Researcher: The target is the phosphatase-like domain-containing, beta-lactamase hydrolase-like protein of a Nitrospinota bacterium, possibly just one domain of it: MEYFELAENLVFGRQPGRKDMQTLADQGIRTLVNVRMADEEEPELPPDAEREAAHELGMNFVHIPVNAANISDELSGEIHQKLSEARKDGPVYVH

The starting binder is a nanobody: DVQLVESGGGLVQPGGSLRLSCAASESIPSNEAHAWYRQGPGEQRELVAVIGGNGFTLYADSVKGRFTISRDNAKNMVYLLMSNLRPEDTAVYYCNRFGGDPWGQGTQVTVSS

Predicted complex (target, then binder):
Amino acid sequence: MEYFELAENLVFGRQPGRKDMQTLADQGIRTLVNVRMADEEEPELPPDAEREAAHELGMNFVHIPVNAANISDELSGEIHQKLSEARKDGPVYVH
Amino acid sequence: DVQLVESGGGLVQPGGSLRLSCAASESIPSNEAHAWYRQGPGEQRELVAVIGGNGFTLYADSVKGRFTISRDNAKNMVYLLMSNLRPEDTAVYYCNRFGGDPWGQGTQVTVSS
Repeated sequence: MEYFELAENLVFGRQPGRKDMQTLADQGIRTLVNVRMADEEEPELPPDAEREAAHELGMNFVHIPVNAANISDELSGEIHQKLSEARKDGPVYVH
Repeated sequence: DVQLVESGGGLVQPGGSLRLSCAASESIPSNEAHAWYRQGPGEQRELVAVIGGNGFTLYADSVKGRFTISRDNAKNMVYLLMSNLRPEDTAVYYCNRFGGDPWGQGTQVTVSS
């Protein structure tokens, strides 16, 4: 699974599919952070399925749905705080 | 295929500012993330900033607080506003989506007194 490091223990990449979840776990990803809306038309995995796959593979999962209508400095701050906390436990993959 | 073309680079003094532009050849789905990357002399290409279709942004620690990524979907444009530039920011800057498109030529930014 190709992803790009922004900072220590913080990477960004494409939405993972089911096979990609195993690859991310093998690469040492500790937490998945999904900021996509649950109602996106063509998800590789719906958030509920992603959560289940993450737990089966021993990864933490956080879903904070963001769209143009709800994005704000407050929501962005909350997400960045959760990212900072998760990074303490190991590599975090954001999509 | 969407073609992404970078522009707006140049020679600036330390502390200066530039705005880079990324023009898309056609409308891009509003849910797709875009990023700016850079590659300095003899270095690997690195991710600098990300903006999601939803407007969420992430920055590399080295540019946080100095660079701002933005998008204008009506114009099919993505921008990188660079402020308080340093010699270490000297690089070719590239705009791309995640994992899909060929790299463009990039735009050279040179920060030197």

Where does it sit?

Modeller: Its framework residues Y37 and L47 and CDR3 residue F98 meet the target's strand residue F4, while A33, V50, L58 and F98 gather around target F12. In CDR2, N54 reaches the target's loops at V35, V66 and N67, and F56 lies against its helix at I79 and H80. Numbering is sequential along each chain, not an antibody scheme. Every structure and outcome here is computed rather than measured.

Researcher: Does V50W, in CDR2, disrupt association with the target?

Modeller: Yes, the prediction is severe disruption. Valine touches target L6 and F12, whereas tryptophan keeps only F12. The binder also loses A33's contact with F12 and T57's backbone hydrogen bond to target H80, suggesting that the bulky ring pushes the surfaces apart. The starting design remains the reference.

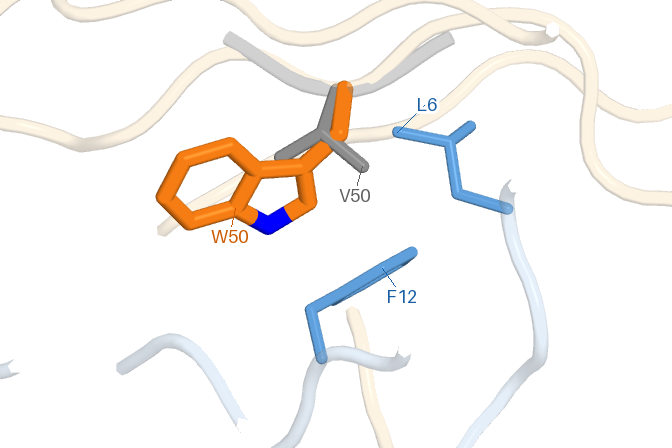
V50W beside target L6 and F12, with the old side chain gray, the new one orange and target residues blue. The close-ups each come from a single predicted structure, whose polar contacts are dashed; only those that persist from model to model count as bonds in the text.

Researcher: True or false: the design with A33T, G55F and L58R binds less tightly than the reference.

Modeller: True, it is predicted to bind far less tightly, with no reliable pose. Arginine would bring a charge where leucine meets the target's hydrophobic L6, F12 and V94. But A33, against target F12, and G55, grazing target I71, grow too, so the cause is unresolved.

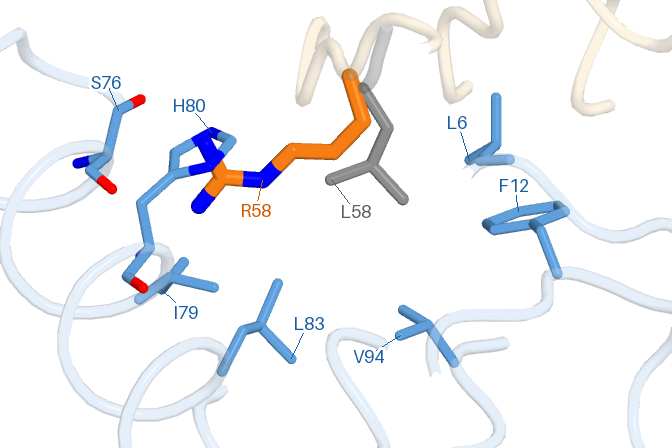
L58R, laid onto the earlier pose, near target L6, F12 and V94.

Researcher: We are deciding which designs to keep, so should N31H, in CDR1, bind worse?

Modeller: No, it should bind about like the reference, which stays. Asparagine and histidine both just brush target E40, so little seems to depend on the choice.

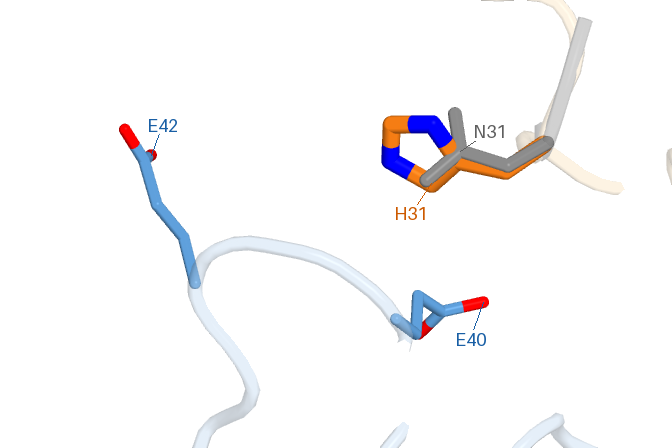
N31H near target E40 and E42.

Researcher: Does N54I, in CDR2, disrupt association?

Modeller: Yes, severely in the prediction, and no dependable pose emerges. Asparagine hydrogen-bonds to the backbone of target V35 and V66 and rests against V66 and N67. Isoleucine's side chain cannot make such bonds and has a different shape, but without a pose the reason is uncertain.

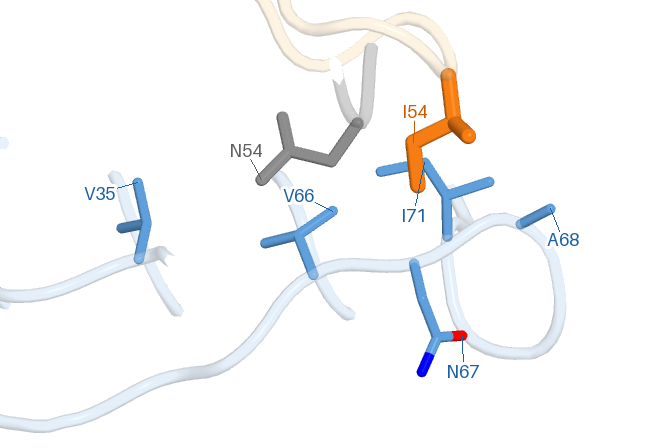
N54I beside target V35, V66 and N67.

Researcher: True or false: N54D with the CDR3 mutations F98R and G99L binds less tightly.

Modeller: True, predicted binding is weaker. D54 gives up the hydrogen bonds and touches target A68 instead. R98 replaces a ring lying on target F4 and F12 with a positive charge near target R36, probably a repulsive pairing. L99 gains target F4, but L58 loses target F12 and V94. No single mutation can be blamed.

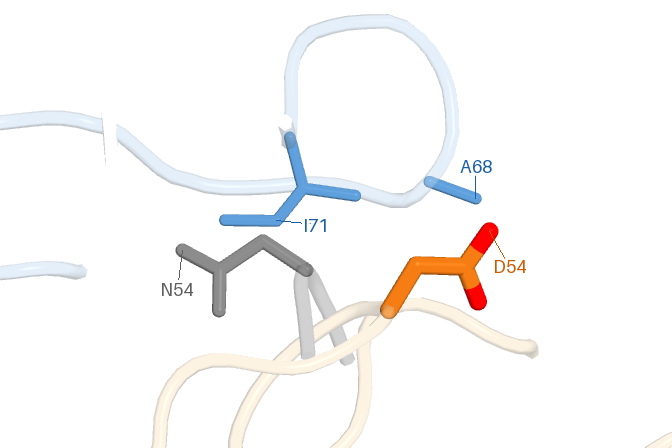
N54D near target A68 and I71, with the old binder laid onto the new pose.

Researcher: Should G52T, in CDR2, bind worse than the reference?

Modeller: No, it should bind better, and it becomes the reference. Glycine makes no lasting contact, while threonine reaches target F12. Filling space beside that ring plausibly outweighs the loss of T57's hydrogen bond to target H80.

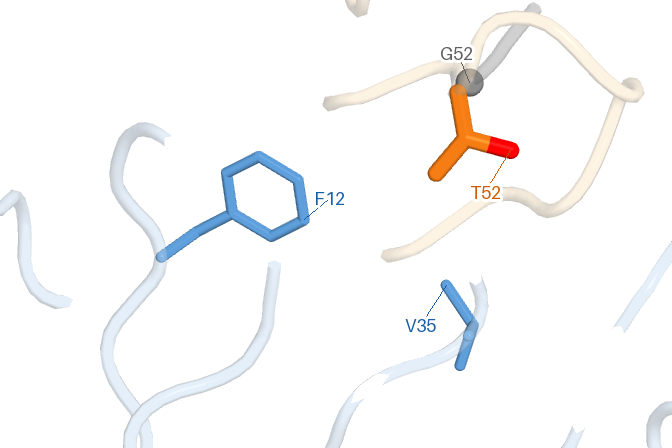
G52T beside target F12 and V35.

Researcher: Do F56T, L58Y and F98W together disrupt association?

Modeller: Yes, the modelled disruption is severe, leaving no trustworthy pose. Threonine removes the ring covering target S76, I79 and H80, while both other mutations add bulk to side chains already touching target F12. Any of these could be responsible.

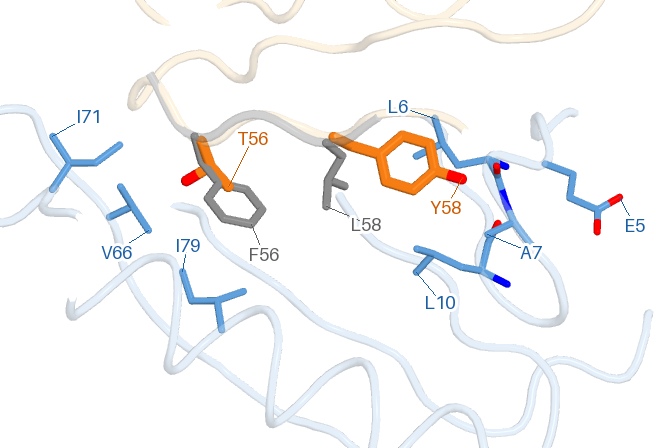
L58Y and F56T, laid onto the earlier pose, with target residues including L6, V66, I71 and I79.

Researcher: True or false: L58F alone binds less tightly.

Modeller: False; it is predicted to bind more tightly and is the new reference. Leucine touches target L6, F12 and V94. Phenylalanine keeps F12 and extends to the target helix at I79 and L83, so it may work by bridging strand and helix with one hydrophobic ring. Nearby, L47 gains target E5, V50 loses target L6, and A33 and T52 lose target F12.

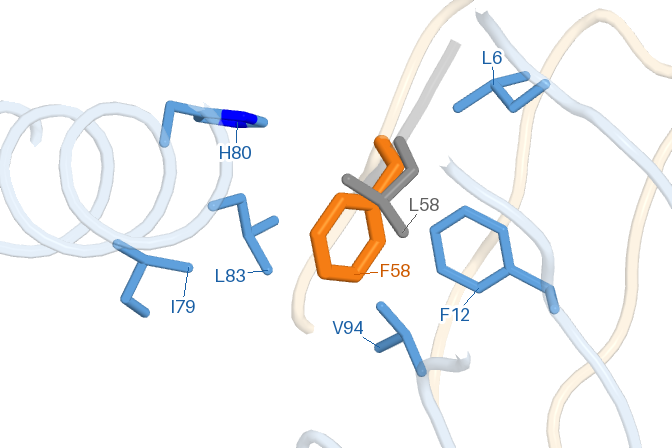
L58F among target L6, F12, I79, L83 and V94.

Researcher: Should N54V bind worse?

Modeller: No, it should be about level, so the reference keeps asparagine. Valine gives up the hydrogen bond to target V66's backbone but touches V66 and M37. F56 gains target L75, and T57 regains its bond to target H80. A polar side chain seems dispensable at 54 here. The contacts don't explain why the similar isoleucine fares so badly, though it sits in a different background.

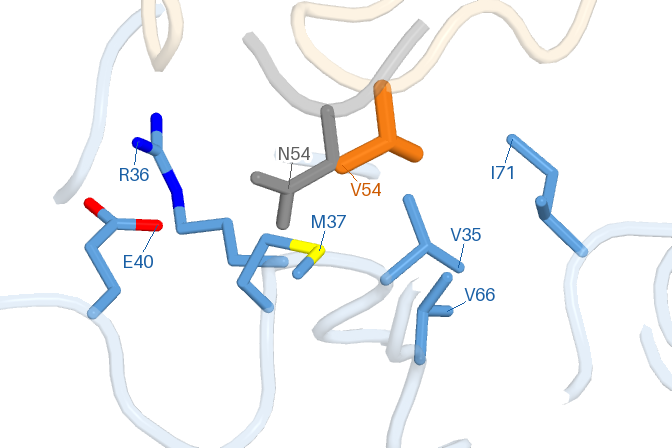
N54V near target V35, M37 and V66.

Researcher: Do N54Y, F56T and F58W, all in CDR2, disrupt association?

Modeller: Yes, predicted association is far poorer, with no credible pose. Larger rings might crowd target V66 from position 54 and target F12, I79 and L83 from 58. Threonine also offers much less surface than F56 to target V66, I71, S76 and I79. These effects cannot be separated.

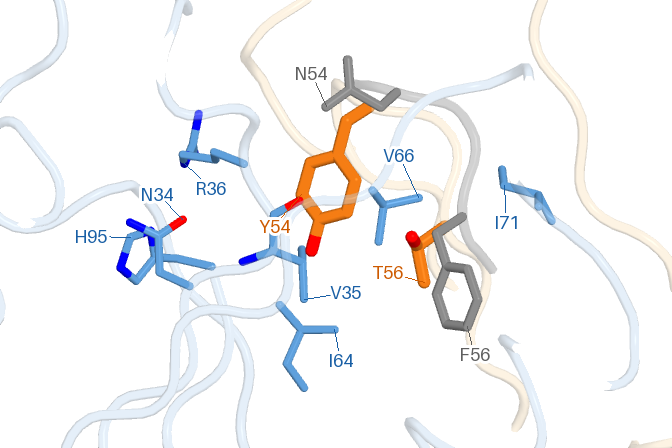
N54Y and F56T, laid onto the earlier pose, with target residues including V35, V66 and I71.

Researcher: True or false: N31H, N54S and F56L together bind less tightly.

Modeller: False; predicted binding is tighter, and all three enter the reference. L56 keeps phenylalanine's contacts with target V66, I71, S76 and I79 and adds V35, perhaps because a branched chain fits better between loops and helix. S54 touches target V66 and N67 without asparagine's hydrogen bond. H31 stays against target E40, losing the bonds N31 has by now to E40 and R36, while T57 bonds to target H80 again. The gain belongs to the set.

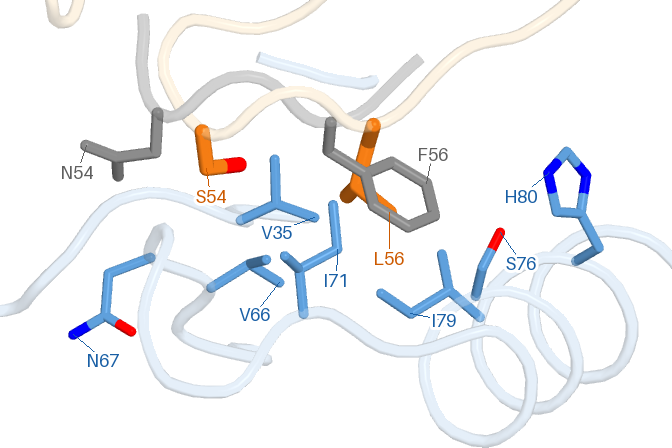
F56L and N54S among target V35, V66, N67, I71, S76 and I79.

Researcher: Should G55A, F58S and F98L together bind worse?

Modeller: Yes, they should be far worse. S58 keeps target F12 and hydrogen-bonds to H80 but no longer reaches L83. L98 retains target F4, F12 and G13, and A55 only skims target A68 and I71. T52 and S54 gain target V35, although S54 loses N67. Lost hydrophobic bulk at 58 is a plausible cause, but it is not isolated.

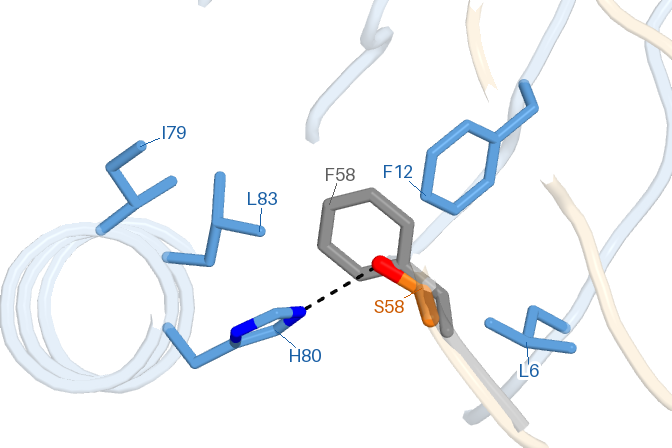
F58S near target F12, H80 and L83.

Researcher: Do F58Y, F98S and G99A disrupt association?

Modeller: Yes, greatly, according to the prediction. Y58 touches target L6, H80, L83 and V94 but leaves F12. S98 loses the ring's hold on target F4, F12 and G13, and L47 loses target E5. A99 picks up target F4, which probably cannot make up for two rings leaving F12.

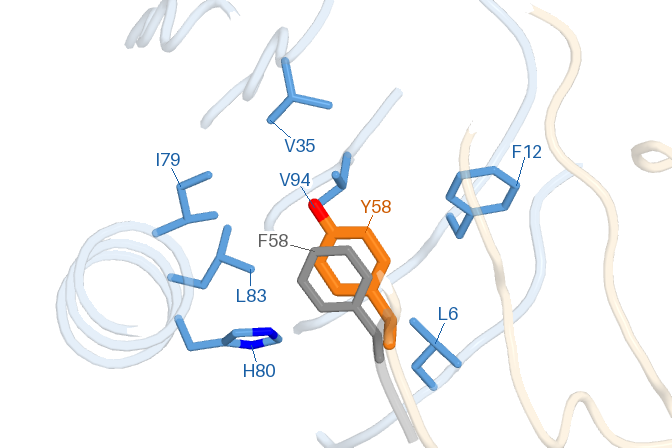
F58Y among target L6, F12, H80, L83 and V94.

Researcher: True or false: H31G, T57P and F58V bind less tightly.

Modeller: True, far less tightly in the model. G31 loses target E40 and only grazes R36. P57 keeps the backbone bond to target H80. The shorter V58 touches target L6, F12 and H80 but misses L83. That may matter, though glycine and proline could also alter the binder's loops.

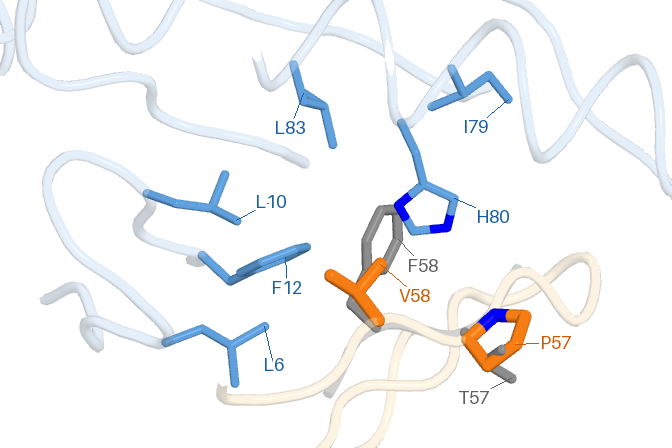
F58V and T57P near target L6, F12, H80 and L83.

Researcher: Should T57V alone bind worse?

Modeller: No, it should bind about the same, and the reference keeps threonine. Both residues bond to target H80 through their backbone, which likely explains why swapping a hydroxyl for a methyl matters little.

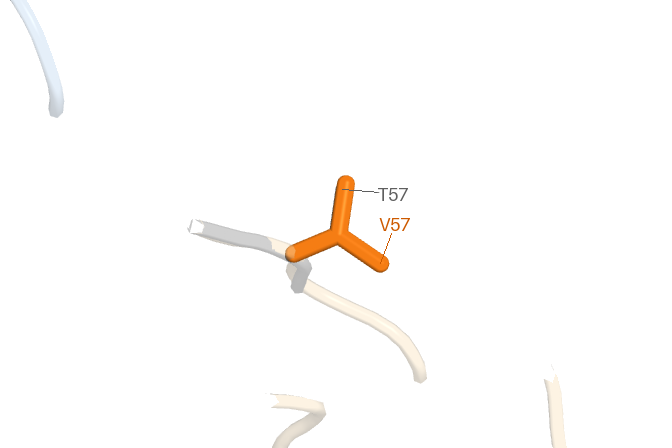
T57V, with no target residue close enough to be drawn.

Researcher: Do F58L, F98T and G99H disrupt association?

Modeller: Yes, the computed disruption is large. L58 returns to target L6 and F12, leaving H80 and L83. T98 loses target F4 and F12, merely brushing G13 and R14, and L47 loses target E5. New contacts from H99 to target R14, A33 to target F12 and S54 to target V66's backbone apparently do not compensate.

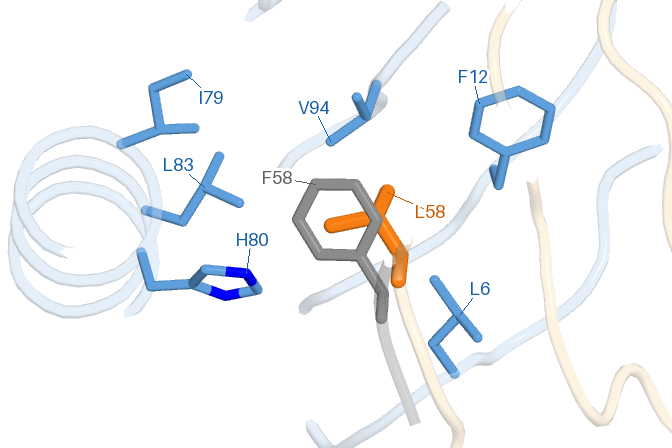
F58L near target L6, F12, H80 and L83.

Researcher: True or false: F58Q alone binds less tightly.

Modeller: True, it is expected to bind far less tightly. Glutamine keeps target F12 but loses H80 and L83, and T57's bond to H80 disappears. This isolates position 58, and suggests that a flexible polar chain cannot replace a hydrophobic ring against the helix.

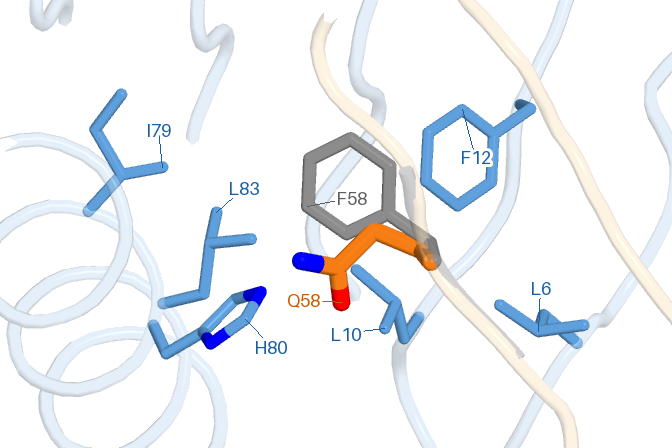
F58Q beside target F12, H80 and L83.

Researcher: Should G100P, in CDR3, bind worse?

Modeller: No, it should roughly match the reference, which stays. Neither residue makes a lasting target contact, and the loop appears to tolerate proline's stiffness.

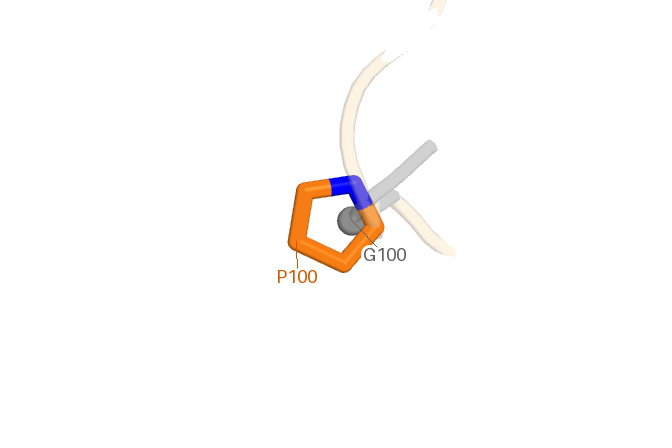
G100P, with no target residue close enough to be drawn.

Researcher: Which design is best overall?

Modeller: The one carrying N31H, G52T, N54S, F56L and L58F, with a confidently modelled interface and predicted binding far better than the start: DVQLVESGGGLVQPGGSLRLSCAASESIPSHEAHAWYRQGPGEQRELVAVITGSGLTFYADSVKGRFTISRDNAKNMVYLLMSNLRPEDTAVYYCNRFGGDPWGQGTQVTVSS

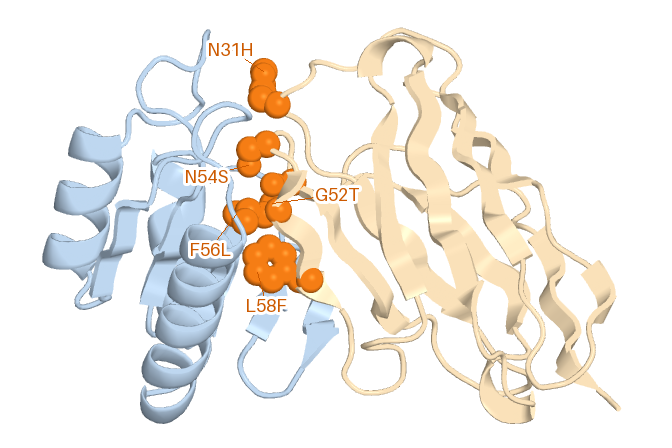
The final complex, with the target pale blue, the binder pale orange and side chains that differ from the start as orange spheres.

Researcher: What does this target want from a binder?

Modeller: The predictions favor hydrophobic cover across its strands and helix. The clearest preference is phenylalanine at binder position 58, linking target F12 to H80 and L83. Leucine at 56 fits among target V35, V66, I71, S76 and I79. F98 covers target F4, F12 and G13, with Y37 and L47 also on F4. Every design replacing F98 fares worse, though always alongside other mutations.

They also favor a compact valine at 50 and threonine over glycine at 52, although T52's contact with target F12 does not persist. The best designs have serine or asparagine at 54, with valine tolerated. Binder positions 31, 57 and 100 accept the single substitutions tried. The things to avoid are tryptophan at 50, a small or flexible polar side chain at 58, isoleucine at 54 at least in the starting background, and probably positive charge near target R36.